Fitting a helical minibinder to the strands of a DUF2541 family protein

The site on this target, a DUF2541 family protein from a Lentisphaerota bacterium, posed a problem of mixed chemistry. Its strands and adjoining loops interspersed small hydrophobic patches with charged side chains, neutral polar groups and exposed backbone. A binder had to cover the patches while offering new partners to the polar groups it took away from water. All structures and changes in binding described here came from computation, and none from experiment.

The target sequence, possibly one domain of the protein, was: MKKWAWALLIVLLGAAVAMGGKKKDRWEALTELSAGKDAKEVAVNRSIRMVQIECLDGSVIINTLVVREGGAKDALTVGRRFNAGDKQDLDLGRVRNVTGLRISDGGRGRYRVSTK

The starting design, a 63-residue minibinder, was: SSSLSSEERRDIKIMLEQFEKHVKEMVPPEKAKEYIKRAKKAGAKNAKELRKVMKEFEKEVLS

This is the structural model for those sequences.
Amino acid sequence: MKKWAWALLIVLLGAAVAMGGKKKDRWEALTELSAGKDAKEVAVNRSIRMVQIECLDGSVIINTLVVREGGAKDALTVGRRFNAGDKQDLDLGRVRNVTGLRISDGGRGRYRVSTK
Amino acid sequence: SSSLSSEERRDIKIMLEQFEKHVKEMVPPEKAKEYIKRAKKAGAKNAKELRKVMKEFEKEVLS
């Protein structure tokens, strides 16, 4: 009887952990940046499929994200304002061996760049 | 277009400023003038039209 109750508790704890703990799907924070000066160059050097922009403070405008794969490059047009708390996921279309990102930004705010 | 809010017009202004810097870094002055003119014309309409010009630039120059 008591062992049964502990077994049920462990299962409930395990279920709660499983619902909150998908490590492969988690965003990995890369850097935090202040918008409004020159375009930013961010080192990546890993395989990713997704980039997330999250505005942390103030307001930022993100125009363009250039994705560098060694010597090759591609661009994603964002072209919008992010207020504090706003997020956008940017799909690269496939898993890419990204060496770096160039971010065209403006406004008066801070934002986080994350990958997965 | 003529119904744009003050905030949208401010956002478009910032988008244009950043796009002008970006374009000037990527292409020679004569091409830069062309894209900047197209972007200003599009931005006068709304942010959506400006994004179209930015996408066209990236496709024509980076791909």

The binder met the target mainly through its first and third helices. Each mutant was made from the running best, initially the starting design, and compared with it. All mutations were in the binder.

The first mutant combined E7->T, D11->M and M54->I. Binder E7 and D11 had both formed salt bridges with target R81, D11 had also touched target I61, and M54 had rested on target N63 and T77. It scored far below the starting design, with no reliable prediction of how it would sit. Leaving the arginine without its acidic partners was a plausible cause, though the mutations could not be separated.

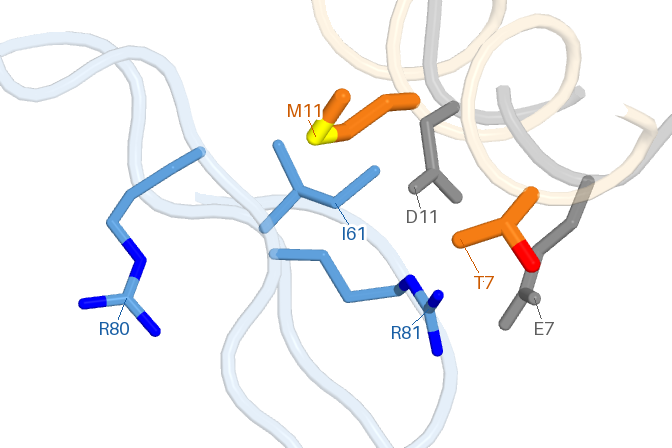
D11->M and E7->T, laid onto the earlier design's pose near target I61, R80 and R81, with old side chains in gray, new ones in orange and target residues in blue. Here and below, any dashes link polar atoms that lie close in one sampled model; the text follows the consensus of the predictions, so the two can differ.

Next came Q18->E, K55->A and E58->L. Binder Q18 had touched target N63 and hydrogen-bonded to the backbone of target D105, while K55 and E58 had lain against target T77 and A75, respectively. This mutant also fell far below the start, and its placement was uncertain. Glutamate lacks glutamine's hydrogen-bond donor and may have been repelled by D105, but the other mutations could have contributed.

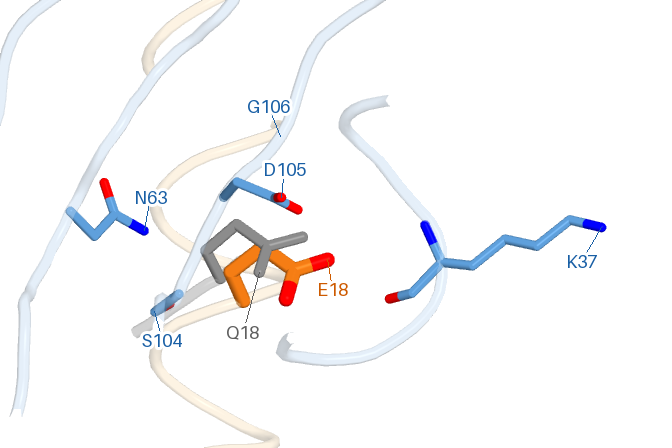
Q18->E beside target N63, S104, D105 and G106.

E58->Q exchanged the acid that lay against target A75 for an amide of the same length. The mutant scored below the running best. Yet Q58 hydrogen-bonded to the backbone of target A75 and T77 and to the T77 side chain, and touched target L76. Elsewhere, binder K21 gained a salt bridge with target D38, and binder M26 met target K73. These added contacts did not explain the decline.

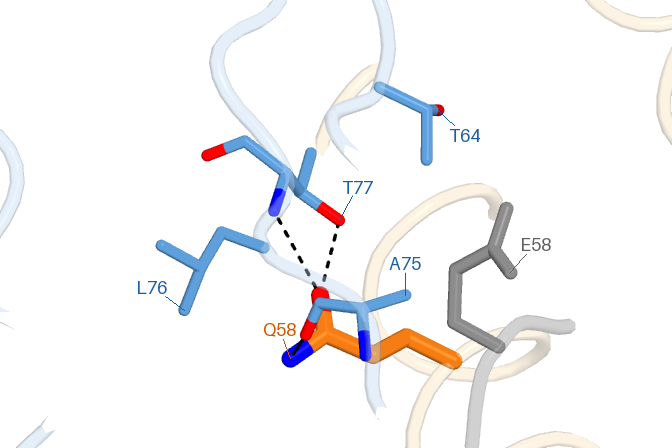
E58->Q beside target T64, A75, L76 and T77.

D11->E and E25->D kept both charges but changed their reach. Binder D11 had touched target I61 and paired with target R81, and E25 had paired with target R102. The result was far below the running best, without a dependable model of the complex. Either salt bridge might have been sensitive to side-chain length.

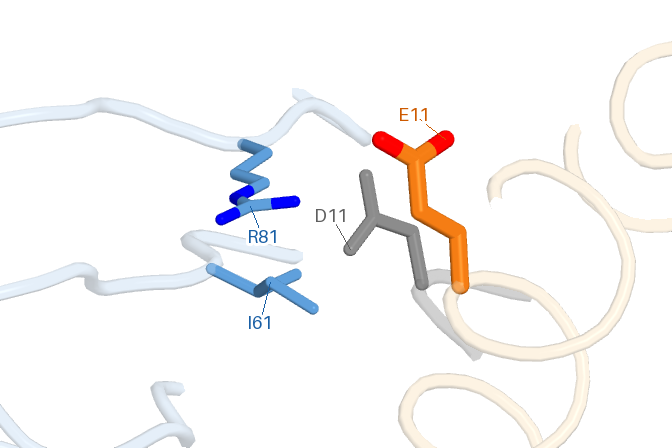
D11->E near target I61 and R81.

D11->E was then tested alone, lengthening the acid beside target I61 and R81 by one methylene. It too scored far below the running best and could not be placed with confidence. This mutation was therefore enough for a large predicted loss, leaving the effect of E25->D unknown. Charge alone did not suffice, probably because the shorter aspartate fitted beside the isoleucine while holding its carboxylate at the arginine.

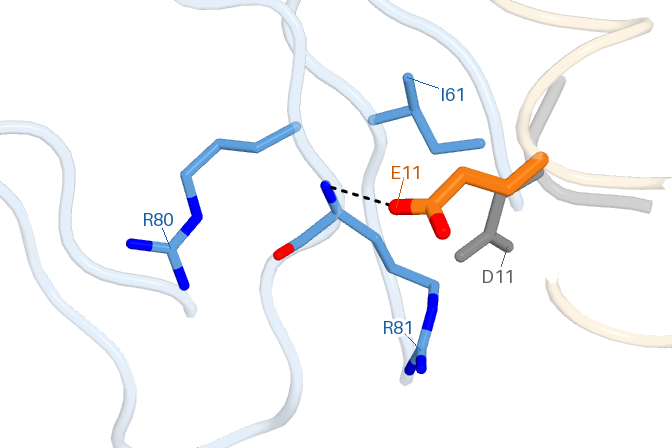
D11->E with target I61, R80 and R81.

D11->Y was paired with M26->D, replacing that same aspartate and a methionine that had only grazed target K73. The mutant landed far below the running best, and no convincing binding arrangement emerged. A bulky, neutral ring was presumably a poor substitute for a compact acid next to target R81, although the share due to M26->D was unknown.

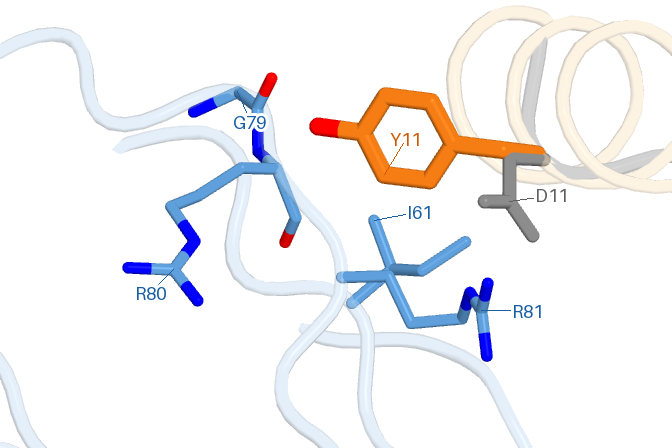
D11->Y, laid onto the earlier design's pose near target I61, G79, R80 and R81.

Another mutant carried D11->H, M54->H and L62->D. Besides the partner of target R81, these replaced the methionine on target N63 and T77 and the leucine against target K73. It scored far below the running best, again with no trustworthy placement. Losing D11 may have been sufficient, so little could be concluded about making the other two positions polar.

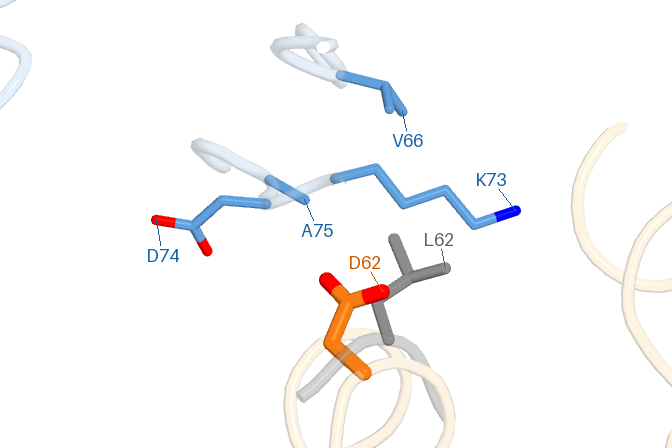
L62->D, laid onto the earlier design's pose near target V66, K73, D74 and A75.

E58->N put a shorter, neutral side chain where glutamate had touched target A75. This mutant scored far above the starting design and became the running best. N58 kept the A75 contact and hydrogen-bonded to target T64 and T77, and binder K21 formed a salt bridge with target D38. Since E58->Q had also removed the charge and gained that bridge, neither feature explained the improvement alone. The likelier reason was length, with the shorter amide meeting the threonines while letting the helix settle comfortably.

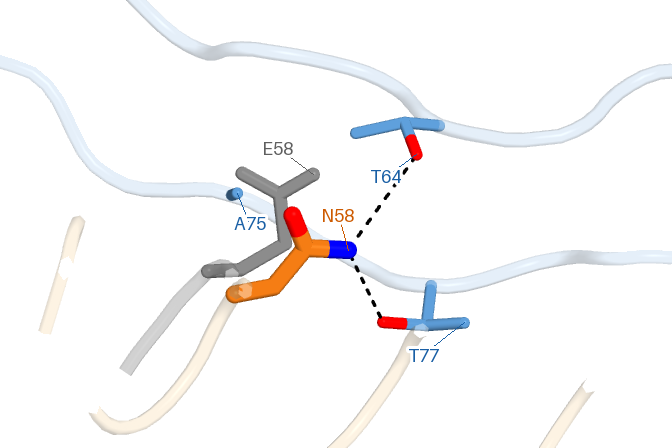
E58->N beside target T64, A75 and T77.

On this background, E7->R, D11->P and L62->F replaced both acids paired with target R81 and the leucine that now touched target K73 and A75. The mutant came in far below the running best, its position on the target unresolved. An arginine facing R81 could have been repelled, and proline could have distorted the first helix as well as removing the aspartate. The phenylalanine could not be judged in such company.

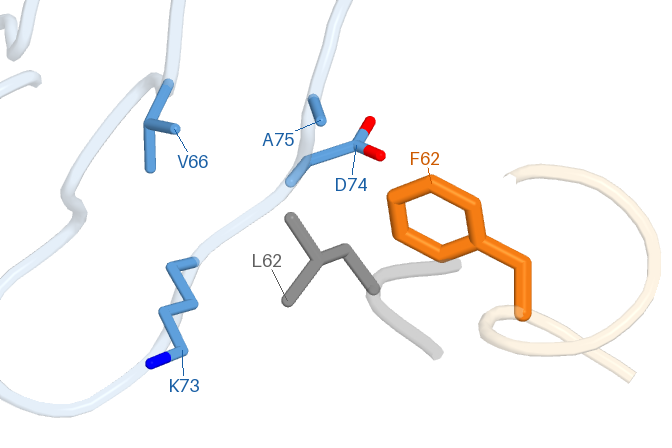
L62->F, laid onto the earlier design's pose near target V66, K73, D74 and A75.

E7->Q and Q18->I came together. Binder E7 had paired with target R81, and Q18 had been hydrogen-bonding to the backbone of target I61, N63 and D105. The mutant scored above the running best, and both mutations were carried forward. Q7 still touched R81, without the salt bridge. I18 nestled against target I61, N63, S104, D105 and G106, while binder M15 shifted its packing from N63 to I61. Hydrophobic burial around I61 may have outweighed the lost polar bonds, though neither mutation was tested alone.

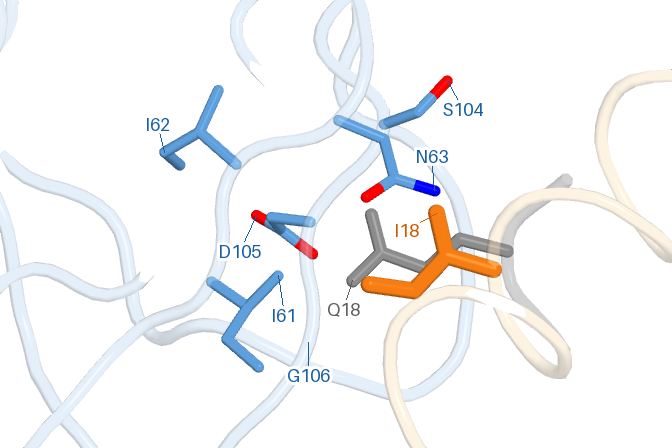
Q18->I among target I61, N63, S104, D105 and G106.

P28->D altered a loop residue that had made no lasting contact with the target. It scored level with the running best and was not kept. D28 also stayed clear of the target, which probably explained the indifference. A hydrogen bond appeared between binder H22 and target S104 without evident benefit.

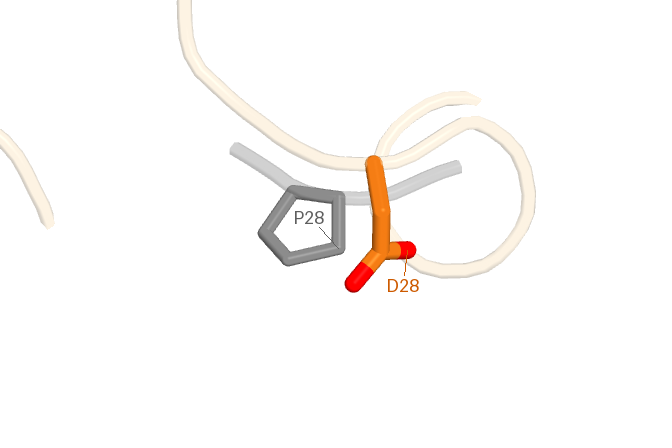
P28->D, with no target residue close enough to be drawn.

R51->Y, K55->R and L62->Q changed the third helix and the loop after it. Binder R51 had hydrogen-bonded to the backbone of target G79, K55 had touched target T77, and L62 had covered target K73 and A75. The mutant scored about even with the running best, which stayed in place. Y51 lay along target T77, V78 and G79, R55 kept the T77 contact, and Q62 moved to target D74. Binder S63 gained a backbone hydrogen bond with target K73, while binder M54 lost touch with T77. This edge seemed tolerant, although gains and losses might have cancelled.

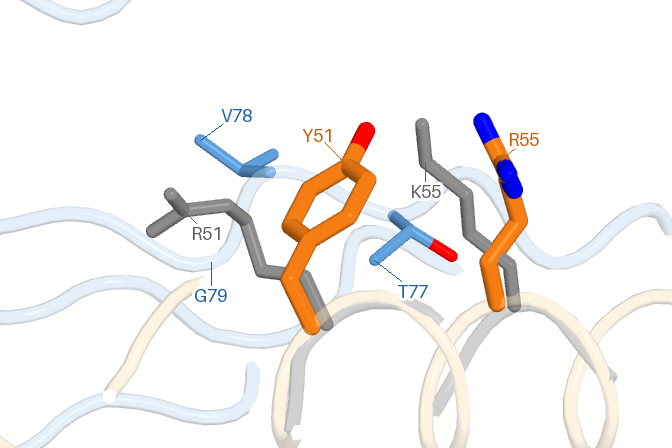
R51->Y and K55->R beside target T77, V78 and G79.

Q7->E returned an acid to the position touching target R81, accompanied by Y35->W in the second helix, which had no steady contact with the target. The pair scored much the same as the running best and was set aside. E7 recovered its salt bridge, and W35 stayed off the interface. That bridge therefore appeared dispensable, which indirectly pointed to Q18->I as the source of the earlier gain.

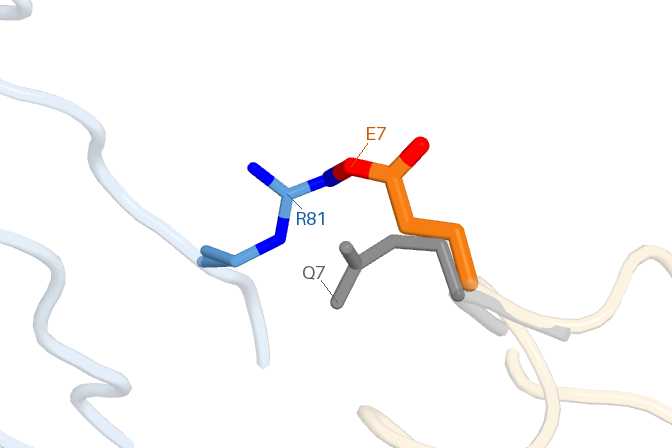
Q7->E beside target R81.

L4->M, H22->D and K55->R were made together. Binder L4 had been away from the interface, H22 had leaned on target T64, and K55 on target T77. This mutant scored above the running best and replaced it, bringing all three mutations along. D22 formed a salt bridge with target R102 and a hydrogen bond with target S104. M4 remained out of contact and R55 stayed on T77, so the new acid, joining binder E25 at R102, was the likeliest contributor, though it was not isolated. Binder N58 lost its hydrogen bond to T64, suggesting that this bond was not essential.

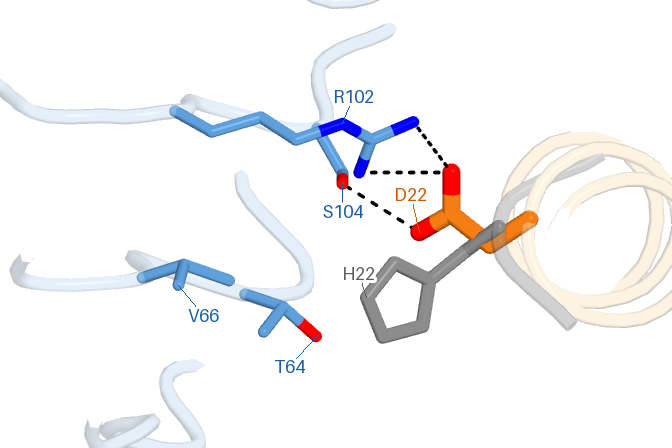
H22->D near target T64, V66, R102 and S104.

M15->N, F19->S and S63->E followed. Binder M15 had covered target I61 and G79 and shared a backbone hydrogen bond with target N63. Binder F19 had only brushed N63, as binder S63 had target K73 and D74. The mutant dropped far below the running best, with no credible docked structure. Small polar residues at 15 and 19 may have stripped hydrophobic cover from the interface or weakened the binder's own core, but the cause could not be assigned.

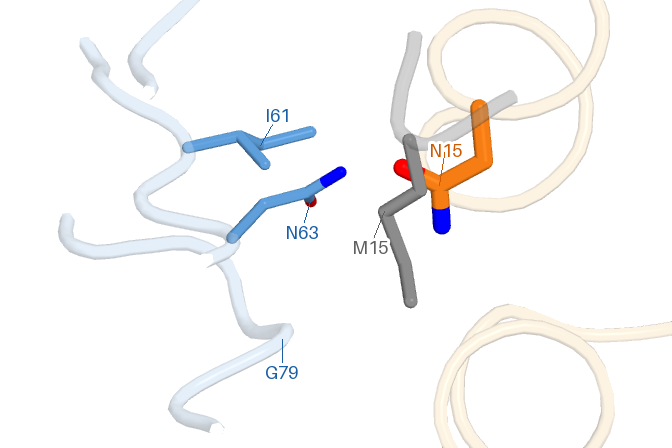
M15->N, laid onto the earlier design's pose near target I61, N63 and G79.

Q7->P, K21->R and M54->P touched separate parts of the interface. Binder Q7 had rested on target R81, K21 had bonded to the backbone of target K37 and paired with target D38, and M54 had lain on target N63 and T77. The mutant scored below the running best. P7 lost contact and P54 scarcely reached its former partners. R21 hydrogen-bonded to the backbone of target G36, K37 and D105 but gave up the salt bridge. That loss, the thinner packing or the strain of prolines in helices could each have been responsible.

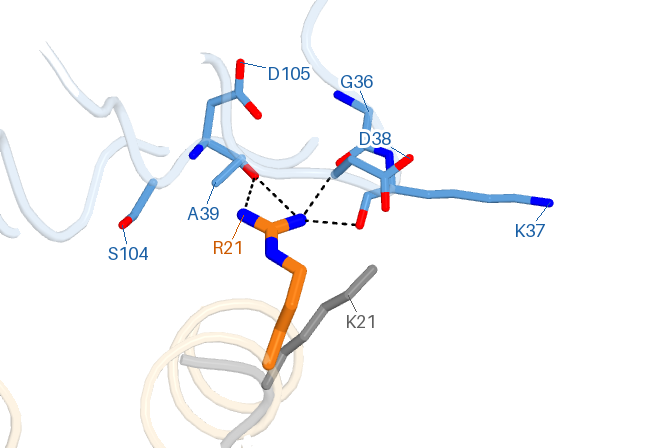
K21->R near target G36, K37, D38 and D105.

I14->V trimmed one carbon from a side chain that sat against target I61 and G106. It scored on a par with the running best and was not adopted. V14 kept both contacts, suggesting that a smaller branched hydrophobic residue covered this patch adequately.

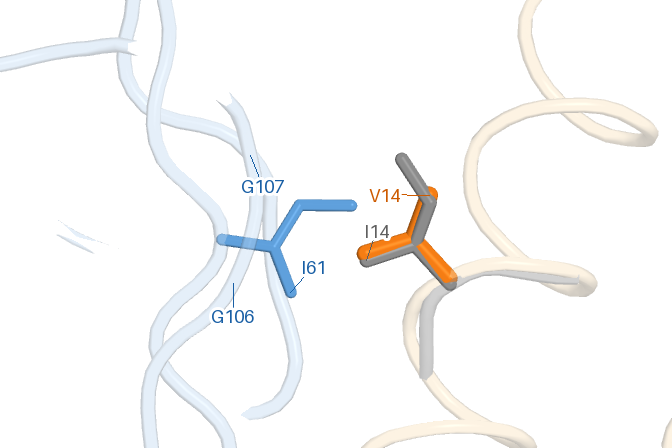
I14->V beside target I61, G106 and G107.

The best design overall carried L4->M, E7->Q, Q18->I, H22->D, K55->R and E58->N. It scored far above the starting design, and its interface was predicted with confidence.

Its sequence was: SSSMSSQERRDIKIMLEIFEKDVKEMVPPEKAKEYIKRAKKAGAKNAKELRKVMREFNKEVLS

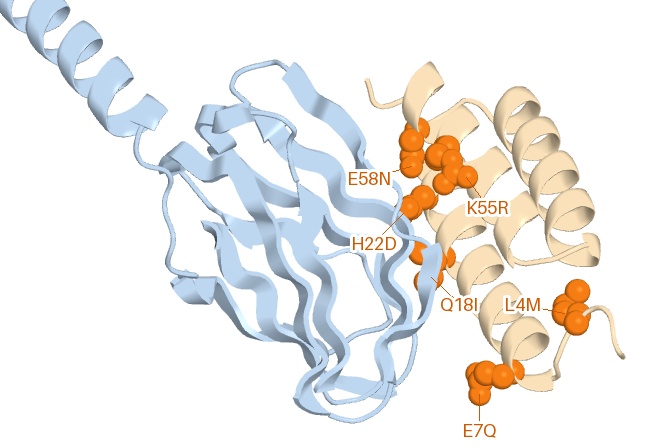
The whole final complex, with the target in pale blue, the binder in pale orange and side chains that differ from the start as orange spheres.

Taken together, the predictions favored a first helix with a hydrophobic center and well-placed charges around it. Binder I14, M15 and I18 gathered around target I61, and valine also served at 14. Aspartate at binder 11 faced target R81, and every mutant that replaced it scored far lower, even with glutamate. Binder D22 and E25 met target R102, and binder K21 met target D38, though their individual worth was not established. On the third helix, the clearest preference was for the short amide of N58 beside target A75 and T77, with binder M54 lying across target N63 and T77.

Binder positions 7, 51, 55 and 62 appeared more forgiving. The predictions argued against replacing D11 or using glutamine at 58 and, less directly, against an acid at 18, small polar residues at 15 and 19, or prolines in the contacting helices. Above all, they favored side chains of the right length for this surface over simply adding hydrogen bonds.